# An antibody against the strands of a PqqD family protein

The surface this binder covers is mostly β-strand, with a loop and some helix at its margins, and it mixes hydrophobic side chains with polar ones and exposed backbone. It belongs to a PqqD family protein from Chloroflexota.

Target sequence: MLTLDTYIVPSPAAIGQLLEREAVVMLPQQGTVKVLNEVGARIWTLADGTRTAGAIAAIICTEYDTDLPQAETDVLLFGNELARHGIIAIHGPNATSC

The binder is an antibody Fv, with heavy (HC) and light (LC) variable domains, each numbered sequentially along the chain shown.

Starting design: VH: QVQLQESGPGLVKPSETLSLTCTVSGGSISGGLSVWGWIRQPPGKGLEWIGSILNLRLTLYNPSLKSRVTISVDTSKNQFSLKMNSMTAADTAVYYCARGSLGRRGEEYRINDFYFDYWGQGTLVTVSS VL: QSALTQPPSVSGAPGQRVAISCTGSSANIGAGYYVHWYQQLPRTAPKLLIYGNSNRPSGVPDRFSGSQSGTSASLVITGLQPEDEADYFCQSFDKSVSSEVFGTGTKVTVL

Here is the predicted structure of the unmutated complex.
């Protein structure tokens, strides 16, 4: 479902916080807490509804030792994981709100 | 090495508000995956959980007390606090503050599986006219 | 009524084994919530003894062990020592009342 033109926003059901280089995301309705590693926490932080997955991958590519195709693959895989766990929501390329 | 110390009045009149503060030393209240809680024990009786704040963001309360309890944090003073309105004689107890951790199940933590690994010494609060 | 029931007292001679039950229900232990155990020496604060059903924090002797089966949990003390004379409490979450609950407490007496 997630493509490079897809916008990624935080889910309103998730309570997230950066803790050093990791993110702690609490999901009260599910009764669970997810801990995202450094790269995952960075992707999650960038997923504020103003960026497509492709834009996030470009930033990851400049910030980490990877190339653009690998960053794009990692962002798509990780974004789909976050969406499956209810941590983010996915909006299409022509979303009407920001 | 984390140490907790409760402070506040030992005597409260009926219908008044209890205010207690827990001062944390030997560690930061903001560190890690943290749980900060309040537990009470009436003299000669068992333990009752009052509430906890998880990762400084999610506050959970015992539903039987929720309508009159507030837990808050002051990170600049490395403290967290308890307010309990409308005190009665039944609220006479030793009040403990405690630090805890979330229970872990593989790579997943559960919000409700927390436990308390460091406790303050406790402070007796008597509700009397 | 507490959702977690413990025997009011158990006793043993030094060196013997005692077991303390924590009887719950399908709303707490039987729903898969962890059981934690605390020791409370006379006139002191509780101290964590066991967490996550069976894990010992650093500094707790290996003669203390915890287990869980079905809707119940058990704390076992082997090689009972005079300093083990204390009150012992279990803790779990109960989803029917949406609260952390502590067990009714067990006084261990060393004969």
């Amino acid at each position: 479902m997630l493509t490079l033109d897809t916008y990624i926003v935080p889910s309103p059901a998730a309570i997230g916080q950066l803790l050093e280089r990791e993110a702690v995301v609490m999901l009260p309705q599910q009764g669970t807490v997810k801990v995202l590693n450094e790269v995952g926490a960075r992707i999650w932080t960038l997923a504020d509804g103003t960026r497509t997955a492709g834009a996030i991958a470009a930033i990851i590519c400049t910030e980490y030792d990877t190339d653009l195709p690998q960053a794009e693959t990692d962002v798509l895989l990780f974004g789909n994981e976050l969406a499956r766990h209810g941590i983010i929501a996915i909006h299409g390329p022509n979303a009407t709100s920001c | 090495q984390v140490q907790l110390q409760e402070s506040g009045p030992g005597l409260v009149k009926p219908s008044e508000t209890l205010s207690l503060t827990c001062t944390v030393s030997g560690g930061s209240i903001s560190g890690g995956l943290s749980v900060w809680g309040w537990i009470r024990q009436p003299p000669g009786k068992g333990l009752e959980w009052i509430g906890s704040i998880l990762n400084l963001r999610l506050t959970l309360y015992n539903p039987s007390l929720k309508s009159r309890v507030t837990i808050s944090v002051d990170t600049s003073k490395n403290q967290f606090s308890l307010k309990m309105n409308s005190m009665t004689a039944a609220d006479t107890a030793v009040y403990y503050c405690a630090r805890g951790s979330l229970g872990r199940r593989g790579e997943e933590y559960r919000i409700n599986d927390f436990y308390f690994d460091y406790w303050g010494q406790g402070t007796l609060v008597t509700v009397s006219s | 009524q507490s959702a977690l029931t413990q025997p009011p007292s158990v006793s043993g001679a030094p060196g013997q084994r005692v077991a303390i039950s924590c009887t719950g229900s399908s709303a707490n232990i039987g729903a898969g919530y962890y059981v934690h155990w605390y020791q409370q020496l006379p006139r002191t604060a509780p101290k964590l003894l066991i967490y996550g059903n069976s894990n010992r924090p650093s500094g707790v002797p290996d003669r203390f062990s915890g287990s869980q089966s079905g809707t119940s949990a058990s704390l076992v003390i082997t090689g009972l020592q005079p300093e083990d004379e204390a009150d012992y409490f279990c803790q779990s979450f109960d989803k029917s009342v949406s609260s952390e609950v502590f067990g009714t407490g067990t006084k261990v007496t060393v004969l």

Every structure and every effect on binding described here comes from computation, not experiment.

## CDR-H1 and CDR-H2

Q: HC Leu33 rests against target Val24. What happens to predicted binding if we go with HC Leu33Phe?

A: Very little, so we keep leucine. The variant cannot be placed on the target with confidence, which leaves the ring's contacts unknown.

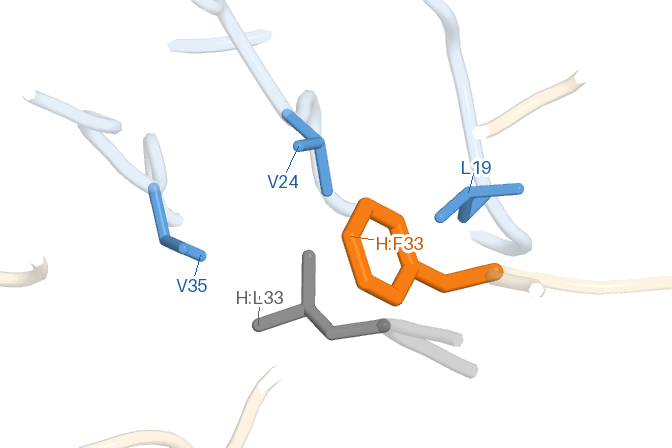
HC Leu33Phe near target Leu19, Val24 and Val35, with the old side chain in gray, the new one in orange and the target's residues in blue. The close-ups each come from a single predicted structure, whose polar contacts are dashed; only those that persist from model to model count as bonds in the text.

Q: HC Ser30 has no stable contact, HC Arg57 lies against target Ile15, and HC Arg110 grazes target Gly31 and Thr32. Does HC Ser30Thr + Arg57Phe + Arg110Met leave predicted binding unchanged?

A: No, it goes down, and we drop all three. No reliable binding geometry emerges. Two positive charges give way to hydrophobic groups, but we cannot assign blame to any one substitution.

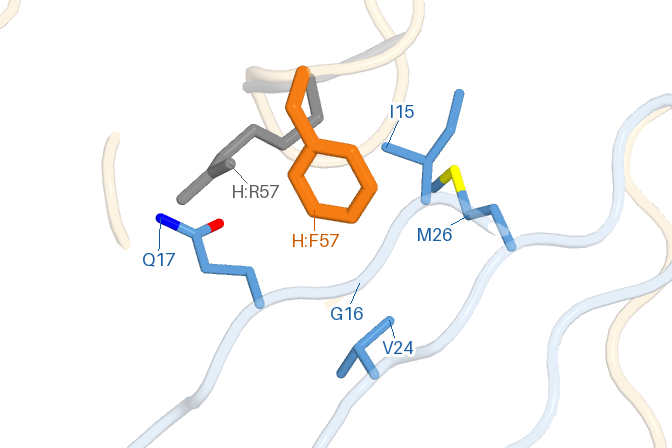
HC Arg57Phe with target Ile15, Gly16, Gln17, Val24 and Met26.

Q: HC Val35, in CDR-H1, makes no lasting contact with the target. Does HC Val35Leu improve predicted binding?

A: Yes, and this becomes the best design so far. Leucine stays off the target too. Elsewhere, HC Arg57 gains a hydrogen bond to the backbone of target Gly16, while HC Tyr109 loses its packing against target Val33. The effect looks indirect, perhaps a change in how the loops are supported.

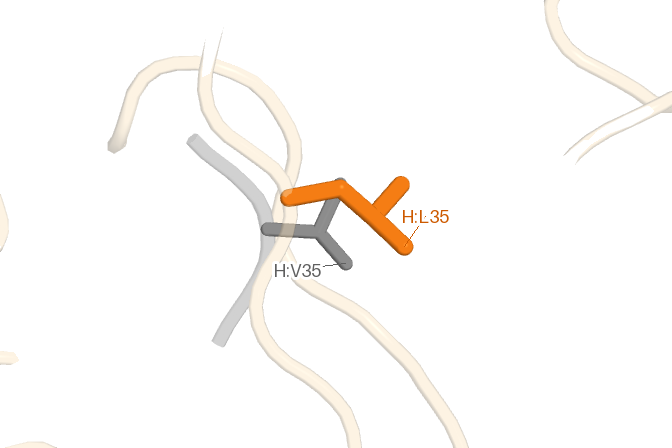
HC Val35Leu, with no target residue close enough to draw.

## CDR-H3 beside target Lys34

Q: HC Glu108 began with a salt bridge to target Lys34, but now only brushes target Thr32, Val33 and Lys34. HC Arg110 skims target Gly31 and Thr32, and LC Glu100 has no regular partner. Does HC Glu108Leu + HC Arg110His + LC Glu100Gln damage predicted binding?

A: It doesn't; binding is predicted to improve, and we carry all three forward. HC Leu108 packs against target Thr32, Lys34 and His85, HC His110 meets target Thr32, and LC Gln100 remains out of contact. HC Glu107 now forms a salt bridge with target Lys34, though it also comes near the like charge of target Glu81.

Lysine offers a hydrocarbon stem as well as a charged tip, so a leucine and a glutamate can plausibly share it. Still, the gain belongs to the three substitutions together.

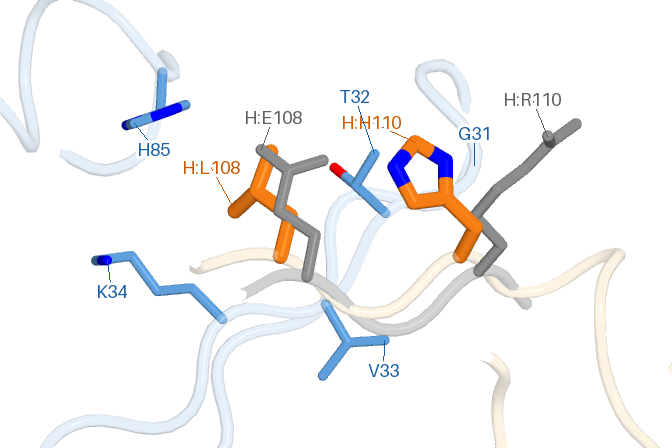
HC Glu108Leu + Arg110His with target Gly31, Thr32, Val33, Lys34 and His85.

Q: HC Leu108 now touches target Thr32, Lys34 and His85. Is the HC Leu108Asp variant predicted to outperform the best design so far?

A: No, it underperforms, and leucine stays. Aspartate packs against target Lys34 and forms a salt bridge with it, but gives up Thr32 and His85. HC Glu107 loses both its own bridge and its proximity to target Glu81. We seem to have swapped one ion pair for another while sacrificing packing.

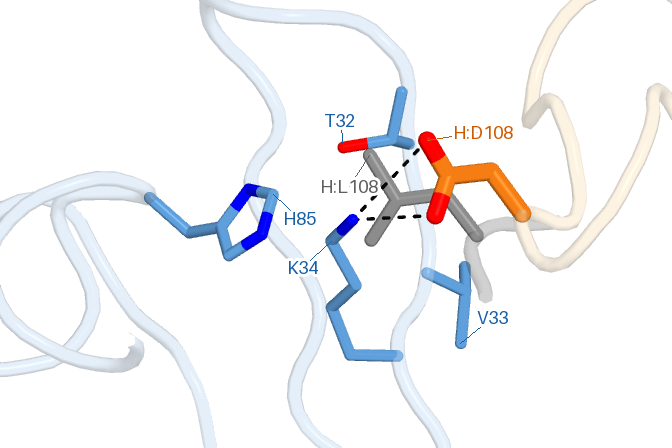
HC Leu108Asp with target Thr32, Val33, Lys34 and His85.

Q: Take the same leucine, with the same three partners. If the HC Leu108His variant were made, would we expect it to lose grip on the target?

A: Yes, its predicted grip loosens greatly, so we discard it. Histidine retains target Thr32 and Lys34 but, like aspartate, misses His85. Both results suggest a preference for an aliphatic side chain that spans all three, although one lost contact hardly explains a drop this large.

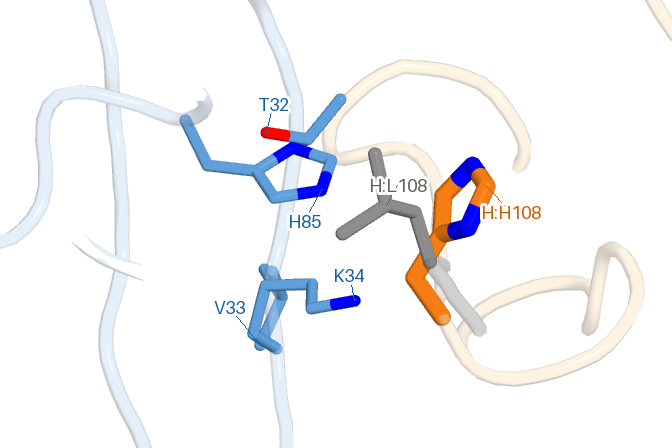
HC Leu108His with target Thr32, Val33, Lys34 and His85.

## The patch around target Gln17 and Val24

Q: HC Gly32, in CDR-H1, only just reaches target Leu19. What happens to predicted binding with HC Gly32Arg?

A: It gets weaker, and we keep glycine. Arginine packs against target Glu22, Val24 and Val35 and forms a salt bridge with Glu22. HC Leu33 also picks up target Val35, while HC Arg57 loses its bond to target Gly16. The added contacts do not account for the decline; perhaps the loop needs a backbone shape that glycine adopts most easily.

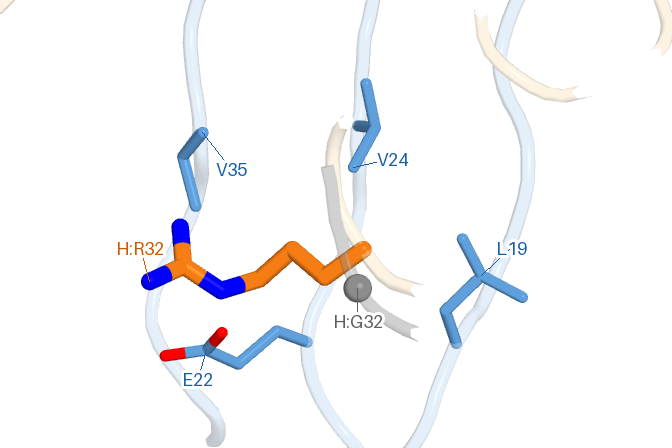
HC Gly32Arg with target Leu19, Glu22, Val24 and Val35.

Q: HC Asn55, in CDR-H2, hydrogen-bonds to target Gln17 and lies against target Val24 and Met26. Does HC Asn55Gly leave predicted binding unchanged?

A: No, it falls sharply, and asparagine stays. Glycine makes only glancing contact with target Gln17 and Leu19, and a new contact between HC Leu33 and target Val33 does not compensate. The likely cost is losing a compact amide that supplies both a hydrogen bond and packing.

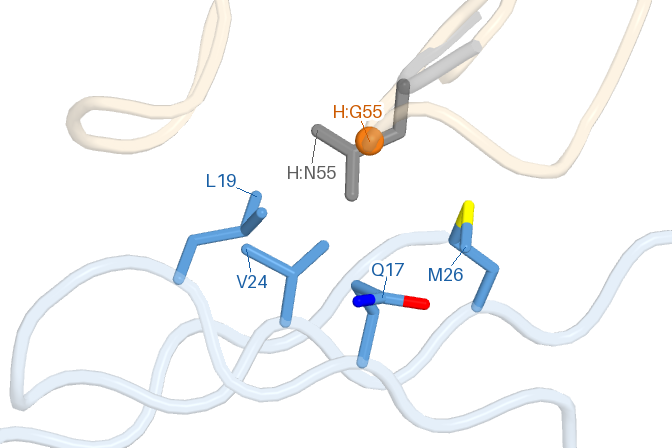
HC Asn55Gly with target Gln17, Leu19, Val24 and Met26.

Q: HC Arg57 bonds to the backbone of target Gly16 and leans on target Met26. Does HC Arg57Ile improve predicted binding?

A: No, it is roughly neutral, so we retain arginine. Isoleucine keeps the Met26 contact and gives up the hydrogen bond. That bond apparently contributes little on balance, as can happen where water is a ready alternative partner.

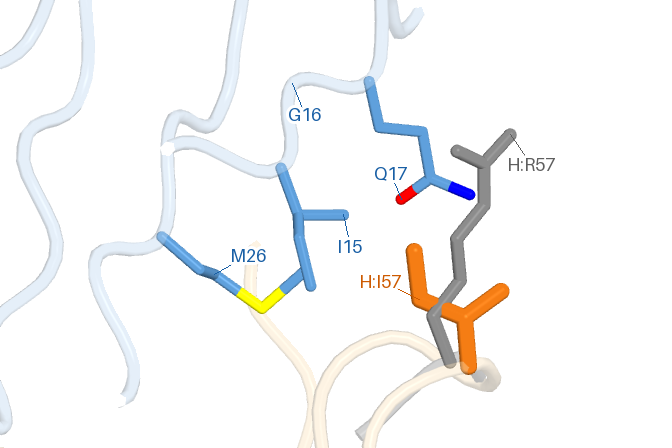
HC Arg57Ile with target Ile15, Gly16, Gln17 and Met26.

## CDR-H3 along the target's backbone

Q: HC Tyr109 makes a backbone-to-backbone hydrogen bond with target Val33 and packs against target Val35. Does HC Tyr109Ser damage predicted binding?

A: It does, severely, and we keep tyrosine. The variant has no dependable placement on the target. Serine has the same backbone groups, so the loss probably traces to the ring, which may cover the valine and hold the loop in position for pairing.

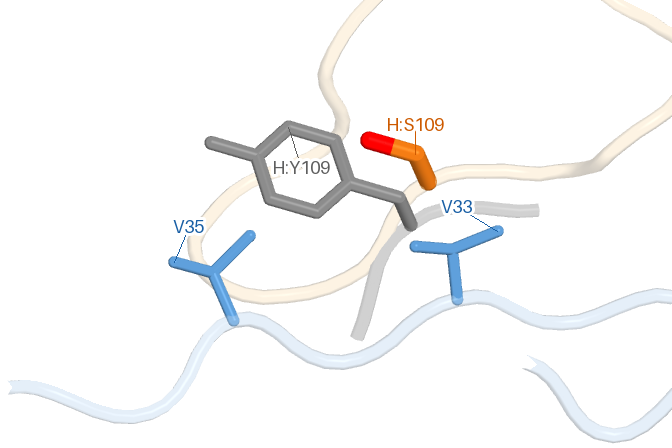
HC Tyr109Ser with target Val33 and Val35.

Q: HC Ile111 pairs its backbone with that of target Gly31 and sits against target Gly31, Thr32 and Val33. Is the HC Ile111Ser variant predicted to outperform the best design so far?

A: No, it underperforms by a wide margin, so isoleucine remains. Again the bound arrangement is uncertain. Isoleucine is hydrophobic and β-branched, well suited to an extended strand, and a small polar serine probably provides neither the packing nor that conformational bias.

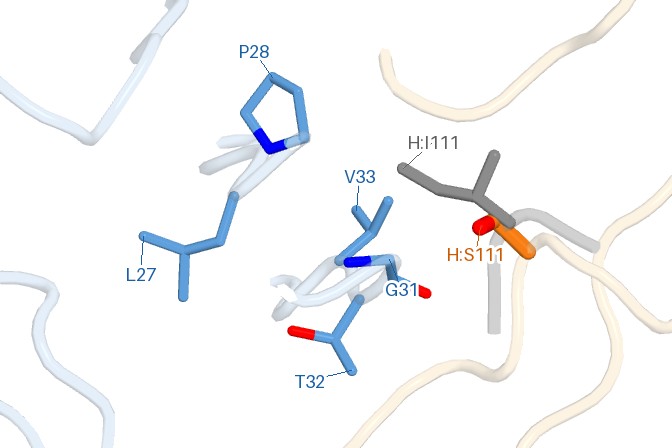
HC Ile111Ser laid onto the earlier design's pose, with target Leu27, Pro28, Gly31, Thr32 and Val33.

## The rim at target Leu19 and Gly16

Q: Return to HC Gly32 and its faint contact with target Leu19. Would we expect the HC Gly32Asn variant to lose grip on the target?

A: Yes, its predicted grip loosens, and glycine stays. Asparagine hydrogen-bonds to the backbone of target Leu19 and packs against Leu19 and Val24, while HC Leu33 gains target Val35. Two different side chains have now added contacts here and fared worse, which suggests that glycine's small size or flexibility is worth more.

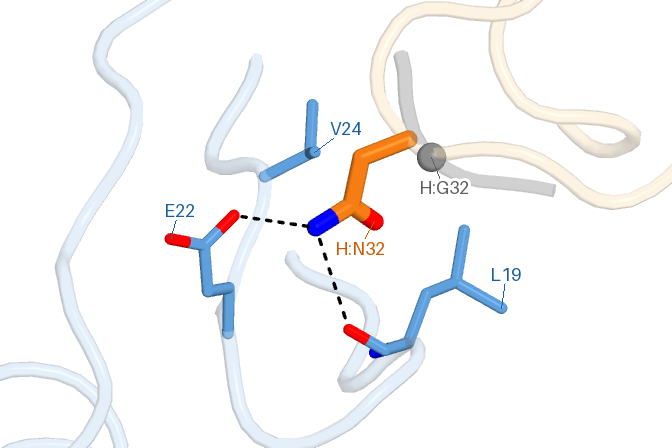
HC Gly32Asn with target Leu19, Glu22 and Val24.

Q: HC Arg57 still touches target Met26 and bonds to target Gly16. What happens to predicted binding if we go with HC Arg57Lys?

A: Nothing really, so arginine remains. Lysine preserves the backbone hydrogen bond and packs against target Gln17 in place of Met26. Together with the isoleucine result, this points to a tolerant position where neither the charge nor one particular contact is essential.

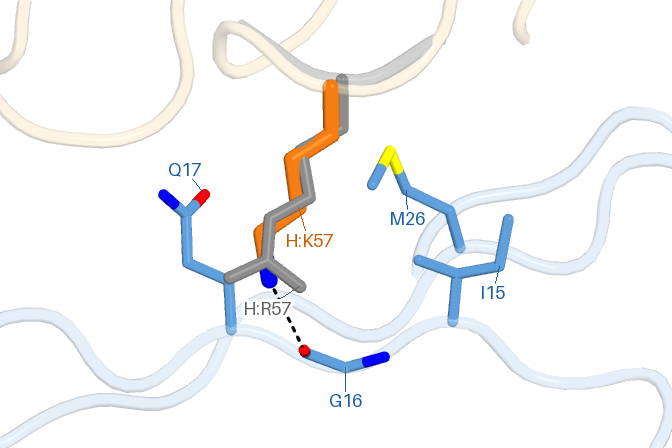
HC Arg57Lys with target Ile15, Gly16, Gln17 and Met26.

## The CDR3 loops and CDR-H2

Q: HC Phe114, in CDR-H3, has no persistent contact with the target. Does HC Phe114Gln leave predicted binding unchanged?

A: No, it goes up, and we adopt the substitution. Glutamine makes no stable contact either, and HC Leu102 stops packing against target Val33. These contacts do not explain the gain. A polar residue may simply let the loop settle more favorably.

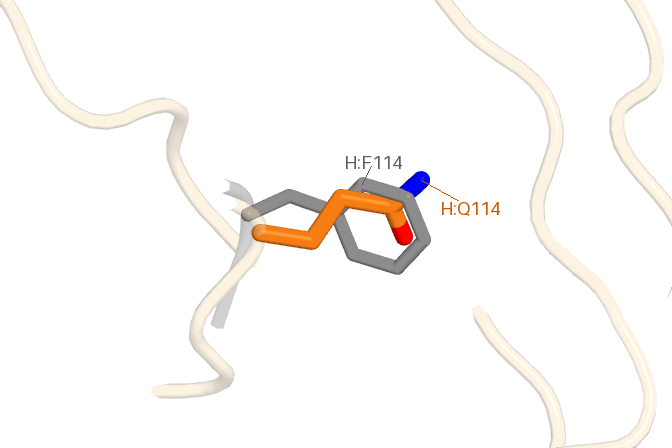
HC Phe114Gln, with no target residue near enough to show.

Q: HC Leu102 now only grazes target Val33. Does HC Leu102Trp improve predicted binding?

A: No, it makes it much worse, and we keep leucine. No trustworthy complex emerges, so we can only infer that the bulky indole crowds the interface or distorts CDR-H3. A light contact need not mean there is room to fill.

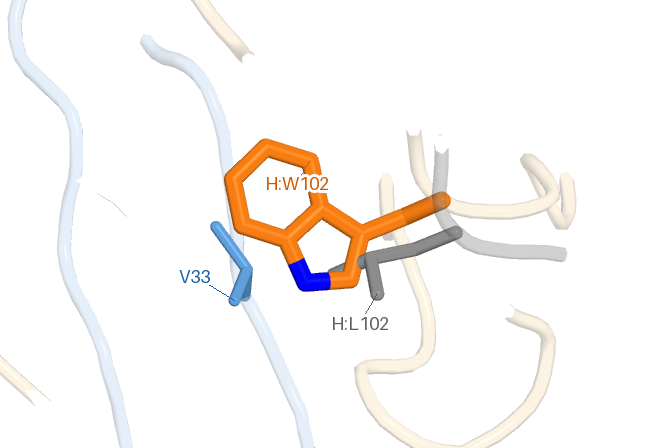
HC Leu102Trp with target Val33.

Q: LC Val97, in CDR-L3, forms no consistent contact with the target. Does LC Val97Ile damage predicted binding?

A: It doesn't; predicted binding is about the same, and valine stays. Isoleucine also remains off the target, which fits a mild change having little effect. HC Arg57 loses its bond to target Gly16, another sign that this bond is dispensable.

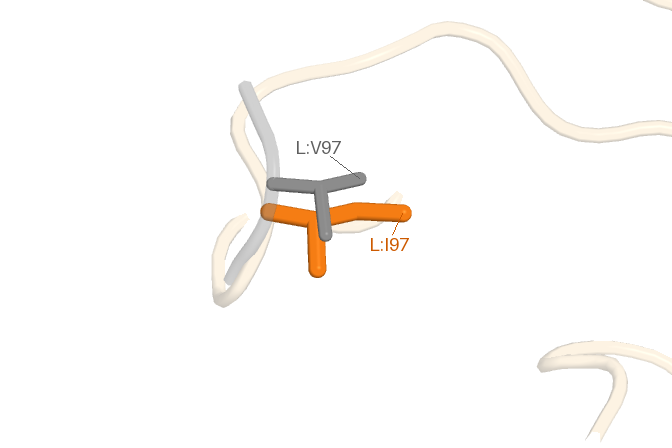
LC Val97Ile, with no target residue close enough to draw.

Q: HC Asn55 bonds to target Gln17 and packs against target Val24 and Met26. Is the HC Asn55Trp variant predicted to outperform the best design so far?

A: No, it underperforms, and we keep asparagine. Tryptophan retains only target Val24. HC Leu33 gains target Leu19, and HC His110 gains target Gly31 and a hydrogen bond to the backbone of target Gln30. However, HC Leu108 and Ile111 both lose target Thr32, and Ile111 also loses target Val33.

The large ring seems to shift the whole interface. Like glycine, it forfeits the Gln17 bond and the Met26 contact, which argues for asparagine's particular size and polarity.

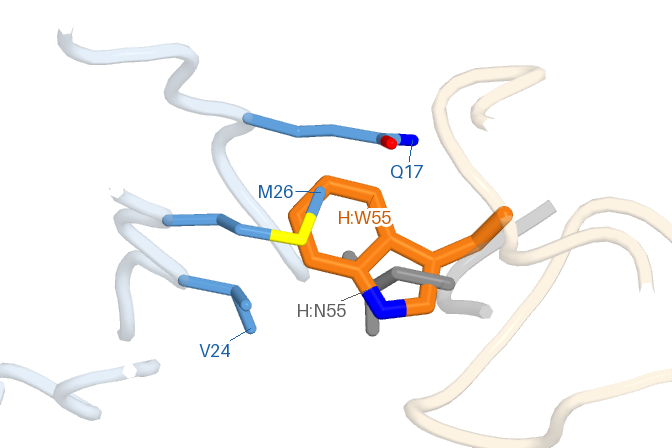
HC Asn55Trp with target Gln17, Val24 and Met26.

## The whole interface

The best design overall carries HC Val35Leu + Glu108Leu + Arg110His + Phe114Gln and LC Glu100Gln. It is predicted to bind far better than the starting design, with moderate confidence in the modelled interface.

Final design: VH: QVQLQESGPGLVKPSETLSLTCTVSGGSISGGLSLWGWIRQPPGKGLEWIGSILNLRLTLYNPSLKSRVTISVDTSKNQFSLKMNSMTAADTAVYYCARGSLGRRGELYHINDQYFDYWGQGTLVTVSS VL: QSALTQPPSVSGAPGQRVAISCTGSSANIGAGYYVHWYQQLPRTAPKLLIYGNSNRPSGVPDRFSGSQSGTSASLVITGLQPEDEADYFCQSFDKSVSSQVFGTGTKVTVL

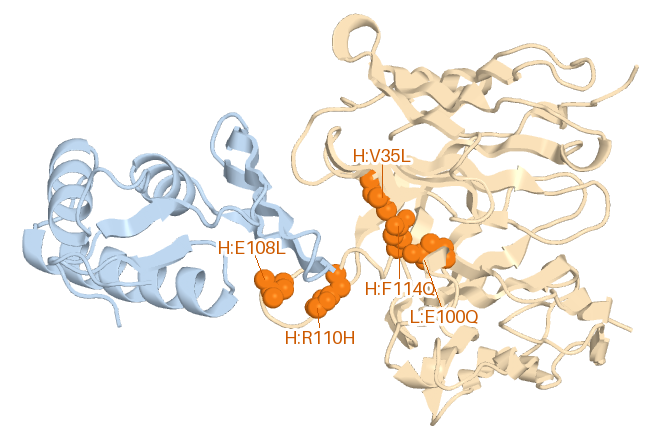
The final complex, with the target in pale blue, the binder in pale orange and the side chains that differ from the start as orange spheres.

Q: What does this target want from a binder?

A: The predictions favor a CDR-H3 that pairs its backbone with target Gly31 and Val33, backed by substantial hydrophobic side chains: aromatic HC Tyr109 and branched HC Ile111. Next to them, they favor aliphatic HC Leu108 across target Thr32, Lys34 and His85, with neighboring HC Glu107 supplying the salt bridge to Lys34.

In CDR-H2 they favor the small amide of HC Asn55, bonded to target Gln17 and nestled against Val24 and Met26. HC Leu33, Leu54 and Leu58 add modelled packing against target Val35, Met26 and Pro28, respectively, while HC position 57 accepts arginine, lysine or isoleucine. Away from direct contact, HC Leu35 and Gln114 are preferred.

The predictions disfavor serine at HC 109 or 111, aspartate or histidine at HC 108, glycine or tryptophan at HC 55, and tryptophan at HC 102. They also favor leaving HC Gly32 alone, even when a replacement offers a new salt bridge or hydrogen bond.